The starting design is an antibody Fv that sits against a short helix and the neighbouring strands and loops of a DUF3892 domain-containing protein from Blastochloris viridis. All structures and binding changes here are computed, not measured in the lab.

Target: MAEYQVTHIRLSNGTTHQHITQLAIGGQWYTRQQVVDFIRSGHSFYTQVYGGSKTYLKVVDATPPYVQTFANNTPTDNLLSLPKAA

Starting design: VH: QVQLQQPGAELVMPGASVKLSCKASGYSITSSASHWVKQRPGEGLEWIGEIVTMFDTINDNQKFKGKATLTVDKSSSTAYMQLSSLTSEDSAVYYCARRFLSEDGTSSGYYWGQGTSVTVSS VL: DIQMTQSPSSLSASLGGKVTITCKASQDIDNFVAWYQHKPGKGPRLLIHYTSLLQPGIPSRFSGSGSGRDYSFSISNLEPVDIATYYCLQSRKQRTFGAGTKLELK

Structure prediction before any mutation:
Amino acid sequence: MAEYQVTHIRLSNGTTHQHITQLAIGGQWYTRQQVVDFIRSGHSFYTQVYGGSKTYLKVVDATPPYVQTFANNTPTDNLLSLPKAA
Amino acid sequence: QVQLQQPGAELVMPGASVKLSCKASGYSITSSASHWVKQRPGEGLEWIGEIVTMFDTINDNQKFKGKATLTVDKSSSTAYMQLSSLTSEDSAVYYCARRFLSEDGTSSGYYWGQGTSVTVSS
Amino acid sequence: DIQMTQSPSSLSASLGGKVTITCKASQDIDNFVAWYQHKPGKGPRLLIHYTSLLQPGIPSRFSGSGSGRDYSFSISNLEPVDIATYYCLQSRKQRTFGAGTKLELK
Repeated sequence: MAEYQVTHIRLSNGTTHQHITQLAIGGQWYTRQQVVDFIRSGHSFYTQVYGGSKTYLKVVDATPPYVQTFANNTPTDNLLSLPKAA
Repeated sequence: QVQLQQPGAELVMPGASVKLSCKASGYSITSSASHWVKQRPGEGLEWIGEIVTMFDTINDNQKFKGKATLTVDKSSSTAYMQLSSLTSEDSAVYYCARRFLSEDGTSSGYYWGQGTSVTVSS
Repeated sequence: DIQMTQSPSSLSASLGGKVTITCKASQDIDNFVAWYQHKPGKGPRLLIHYTSLLQPGIPSRFSGSGSGRDYSFSISNLEPVDIATYYCLQSRKQRTFGAGTKLELK
């Protein structure tokens, strides 16, 4: 299965993971809902900095669902620390 | 409303190839993925592969490498699977499925074709 | 490859009853399981994905549960339209189906 690297995020009306509304993959922008749907169907998305380890996204089951990176079943800020675009 | 169209039946000779189609009807939609499934007579479902058009990637079942080739024509909203070097083991019903995601990302769904029955005869 | 061992291979049940079908994966699949209904002459129909999430339009009498390697699918208040073969599918790795469960009504 292919794995997809997230490189940038967009936020709307806030600064937390719940406020990430779009994610950049392969130079194109995708909505949070698109990424959530793909994760739930078995596709993997990750962040990776400085040639380091991949940190994978999981869906957090909220209303609405959102995404966050996890390591060893512990949430991390790797996704929220990505470069942000307007 | 998305509807998928597959030809009902194909009768082909051993050693030949066949290209199966799966057309989404009448809509300016963005398909996020297309999937193919095989079912031999009296047997269960078997996953062949997936082409993820959103990311331009193919995820194949290793069993079907060299047998099945997946493509998509985005302009006609048609997914294709070509089966090569046909043998009696390839006689089966082949289902396509497509994940639909609206352009604004607010709706999604999975749609399945009714299947194409491929018969490889001697 | 991850093997999905689906049980039972067939079962009979009465209208209004409840049935449960199980799938055991050969390794932990982290809830990446879907359940499909397949009727002859029709395409498969996705009922549940990610263990327990019902697809839009699927009645709540269909349910799924499980974790790790062990997953279950249940239909309550059985109706004649539920006569079909049911399959689990894992998507943790290269997708594989269970062998299927043929449901008949008595």

Numbering runs sequentially along each chain; binder residues carry VH or VL, and unprefixed residues are the target's. VH F55 nestles among Y4, I25, Y30, F38 and F45, flanked by VH M54 on Y30 and VH T57 on Y4. Along the helix, VH S108 hydrogen-bonds to D37 and VH R99 to S41, while VL covers R40 through G42.

The first variant carries VH F55->W/VH T57->K/VL R95->T, and its predicted binding is weaker than the parent's. It cannot be placed reliably, so only the old contacts guide us. Tryptophan may crowd the hydrophobic patch, and the other edits remove side chains that hydrogen-bond to Y4 and the S41 backbone.

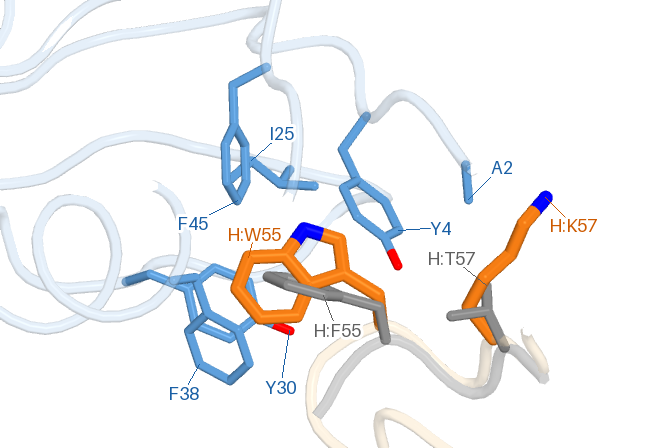
VH F55->W/VH T57->K beside A2, Y4, Y30 and F38, with old side chains gray, new ones orange and target residues blue. Here and below, any dashes link polar atoms that lie close in one sampled model; the discussion ignores those that don't recur across predictions.

The sequence containing VH F55->Y/VH N59->Q/VL L53->Y is predicted to bind more loosely. Again there is no trustworthy pose. A hydroxyl may be unwelcome in the patch, but lengthening VH N59 could also spoil its bond to the A2 backbone, and VL L53, which lies against R40, becomes bulkier.

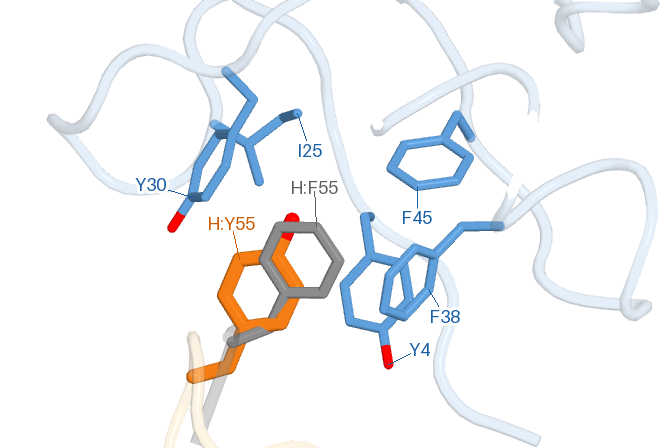
VH F55->Y, overlaid on the parent's pose, among Y4, I25, Y30, F38 and F45.

Variant VH F55->L/VL Y50->S/VL S91->R is computed to lower affinity. Its placement is uncertain. Leucine would probably fill the patch less well than a ring, while the VL edits greatly change the size of residues that only graze the R40 to G42 stretch. The effects cannot be separated.

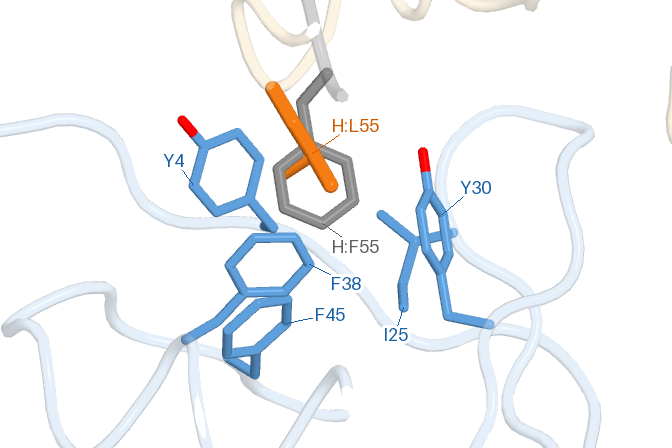
VH F55->L among Y4, I25, Y30, F38 and F45.

Under VH T57->P/VH S108->D/VL L53->M, predicted affinity falls. Without a dependable pose I can only infer why: proline lacks the hydroxyl that bonds to Y4, and aspartate turns a hydrogen-bond partner of D37 into a like charge. What methionine does at R40 is unknown.

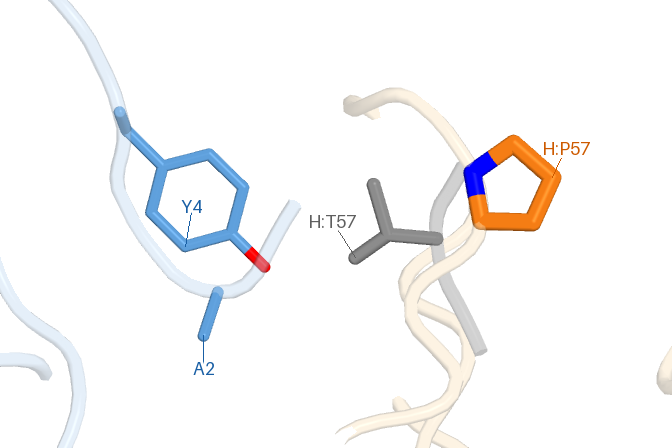
VH T57->P beside A2 and Y4.

Next comes VL F32->Y, whose modelled binding is stronger than the parent's. Phenylalanine rests on G42; tyrosine keeps that contact and also reaches I39. The slightly longer, more polar side chain seems to suit the end of the helix, and the edit is carried forward.

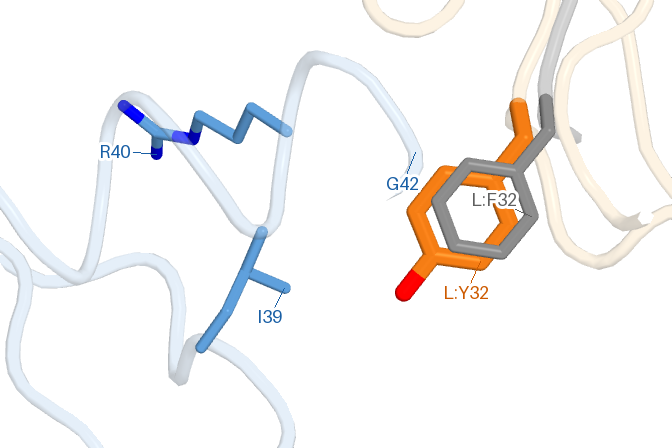
VL F32->Y beside I39, R40 and G42.

With VH M54->P, the Fv is expected to hold the target more loosely. Methionine lies across Y30, Q34 and F38 and makes a backbone hydrogen bond to Y30. Proline, short and without an amide hydrogen, keeps only the Y30 packing. A new contact between VH V52 and H43 apparently does not compensate.

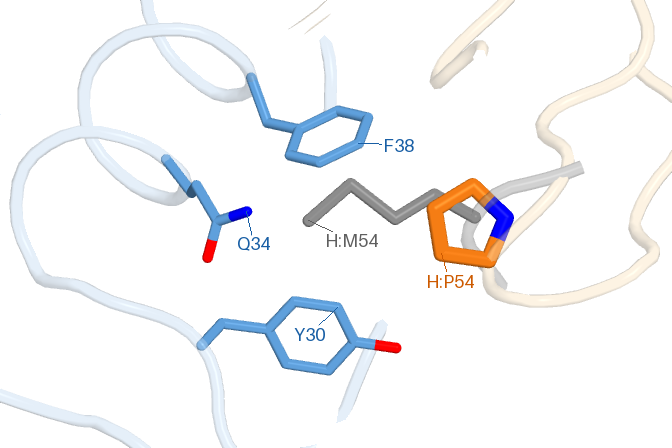
VH M54->P beside Y30, Q34 and F38.

Variant VH R99->H is predicted to enhance affinity greatly. In the current parent, arginine leans on D37 and forms a salt bridge with it. Histidine hydrogen-bonds to D37 and packs against F38. VH L101 now also meets F38, and VH S102 and VH E103 gain backbone hydrogen bonds to Q34, suggesting that the compact ring lets CDR-H3 settle onto the helix. This becomes the parent.

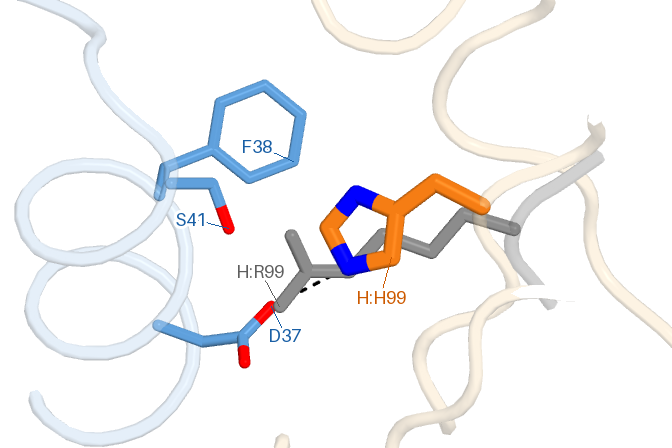
VH R99->H beside D37, F38 and S41.

Under VH M54->P/VH H99->F/VH E103->K, computed affinity moves down. Proline merely brushes Y30 and F38, and lysine Q34, both giving up backbone hydrogen bonds. Phenylalanine contacts D37, F38 and S41 but cannot hydrogen-bond to D37. VH S32 also leaves F38, and no one edit can take the blame.

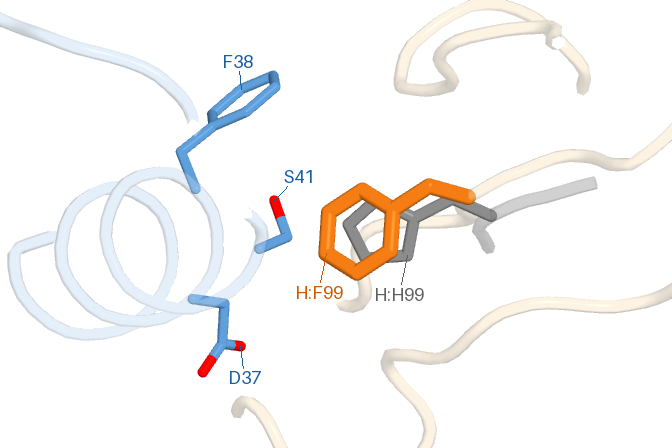
VH H99->F, one of the combined edits, beside D37, F38 and S41.

Taken alone, VH H99->F gives weaker predicted binding than the parent. The ring again fits against D37, F38 and S41 without the hydrogen bond. Backbone bonds from VH M54 to Y30, VH E103 to Q34 and VH D104 to T31 also disappear. Histidine's polarity thus appears to matter as well as its shape.

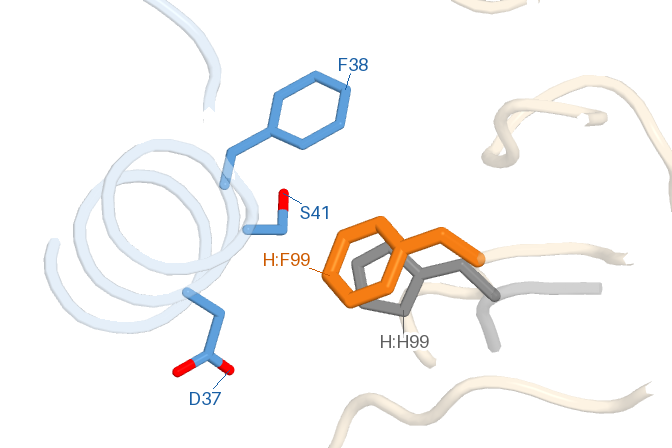
VH H99->F beside D37, F38 and S41.

The sequence containing VH F55->S/VL Y50->F/VL R95->T is predicted to bind far more loosely. No reliable pose emerges. Serine would leave the hydrophobic patch largely unfilled, threonine probably cannot reach the S41 backbone, and the VL ring lying on R40 loses its hydroxyl. Any of these could contribute.

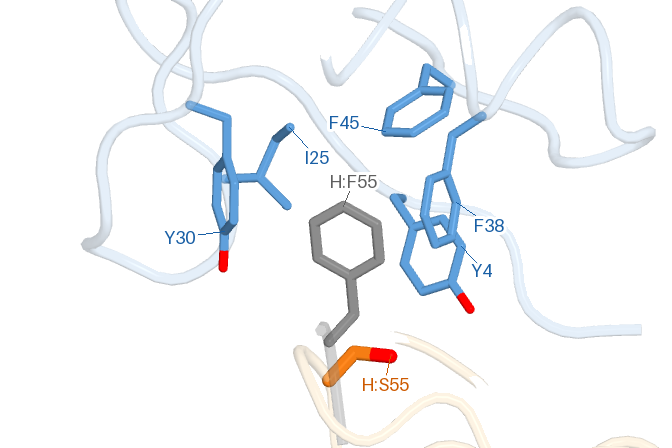
VH F55->S, overlaid on the parent's pose, among Y4, I25, Y30, F38 and F45.

Variant VL Y50->R is computed to lower affinity sharply. The parent's tyrosine lies against R40, whereas the variant cannot be placed with confidence. An aromatic face is a good partner for a guanidinium group, and a second arginine plausibly replaces that attraction with repulsion.

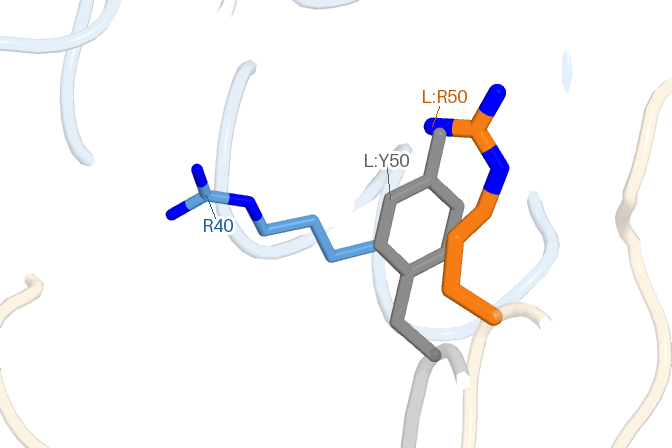
VL Y50->R beside R40.

Under VH S107->R/VL L53->V/VL Q55->E, predicted affinity rises. Valine touches R40 as leucine does, and the other positions make no lasting target contact before or after. The gains lie elsewhere: VL D30 meets K58, and VL Y32 packs against H43 and hydrogen-bonds to its backbone. VL may have reseated slightly, though which edit is responsible is unclear. All three are carried forward.

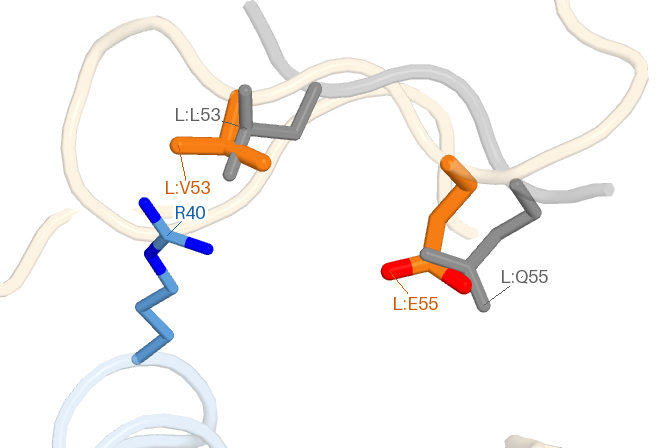
VL L53->V/VL Q55->E shown with R40.

VH H99->F is now assessed on this new parent, and modelled binding is much weaker. Once more the D37 hydrogen bond gives way to packing on D37, F38 and S41, and here VL R92 loses its bond to S44. New contacts, including a bond from VH Y110 to the S41 backbone, evidently fall short of making up for it.

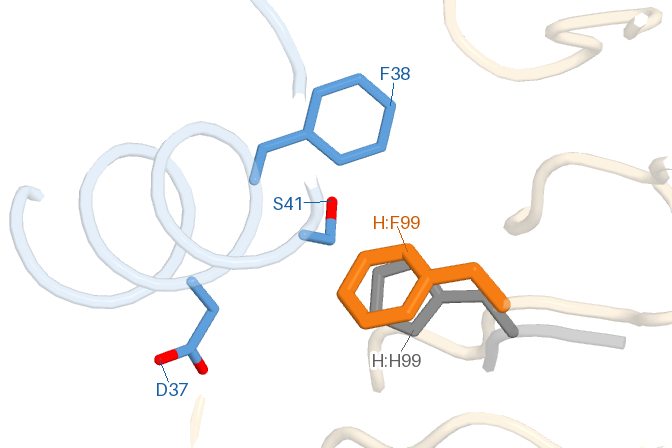
VH H99->F shown with D37, F38 and S41.

With VH S31->Q, the Fv is expected to bind far more loosely. Neither side chain touches the target consistently, so direct contacts do not explain this. Yet VH E103 loses its backbone bond to Q34, VL D30 its packing on K58 and VL R92 its bond to S44. Perhaps the larger residue shifts how the whole Fv sits.

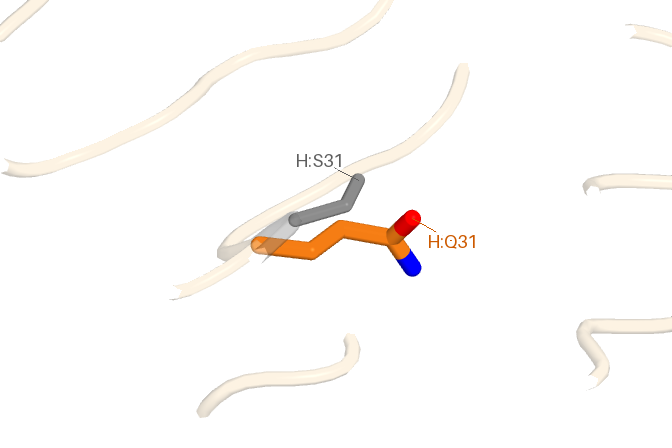
VH S31->Q, with no target residue near enough to draw.

Variant VH M54->K is predicted to reduce affinity severely. Lysine still lies on Y30 and F38 but loses the backbone bond to Y30. VH S32 and VH V52 come off F38, the latter now touching H43, and VH E50 loses its bond to H43. A charge is probably poorly tolerated on this largely nonpolar surface.

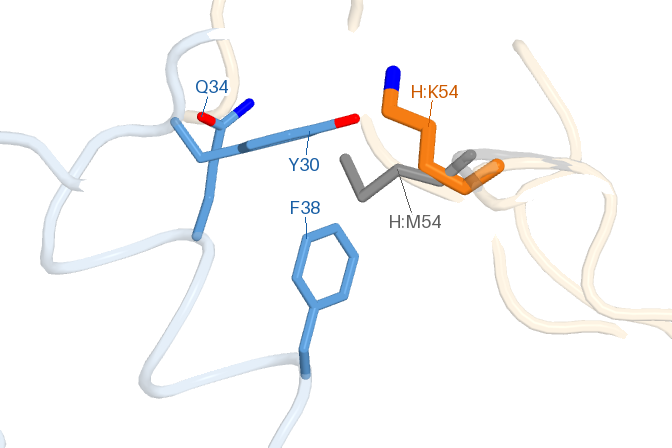
VH M54->K beside Y30, Q34 and F38.

Under VL N31->K, computed affinity drops. Asparagine has no persistent target contact, and lysine only skims D61. Meanwhile its neighbours let go, VL D30 of its packing on K58 and VL Y32 of H43, so the edit seems to unsettle CDR-L1 for little return.

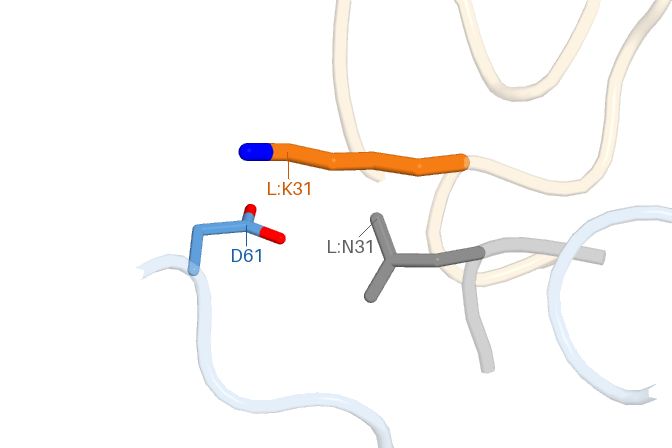
VL N31->K beside D61.

The best design overall therefore carries VH R99->H/VH S107->R/VL F32->Y/VL L53->V/VL Q55->E. It is predicted to bind far better than the starting design, with a confidently modelled interface.

Final design: VH: QVQLQQPGAELVMPGASVKLSCKASGYSITSSASHWVKQRPGEGLEWIGEIVTMFDTINDNQKFKGKATLTVDKSSSTAYMQLSSLTSEDSAVYYCARHFLSEDGTRSGYYWGQGTSVTVSS VL: DIQMTQSPSSLSASLGGKVTITCKASQDIDNYVAWYQHKPGKGPRLLIHYTSVLEPGIPSRFSGSGSGRDYSFSISNLEPVDIATYYCLQSRKQRTFGAGTKLELK

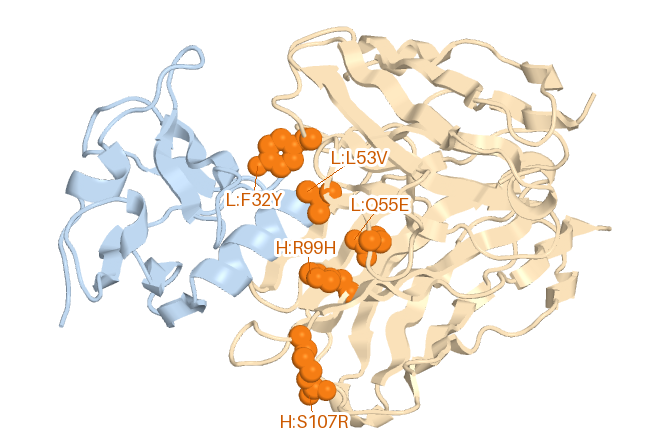
The whole final complex, with the target pale blue, the binder pale orange and side chains that differ from the start as orange spheres.

The predictions favor a binder that covers the hydrophobic patch around Y30 and F38 and offers polar partners along the helix. On VH, that means methionine at 54, histidine at 99 to serve both D37 and F38, and probably phenylalanine at 55, although its replacements all come with other edits. On VL, they favor tyrosine at 32 against I39, G42 and H43, and tyrosine at 50 against R40, where it also bonds to the V59 backbone. In the final model, VL D30 and VL R92 add salt bridges to K58 and E3 respectively, and VL R95 holds the backbone of S41 and G42.

They disfavor proline or lysine at VH 54, phenylalanine at VH 99 and arginine at VL 50. They also argue for keeping VH S31 and VL N31, where the longer side chains tried cost contacts elsewhere even though neither original residue steadily touches the target.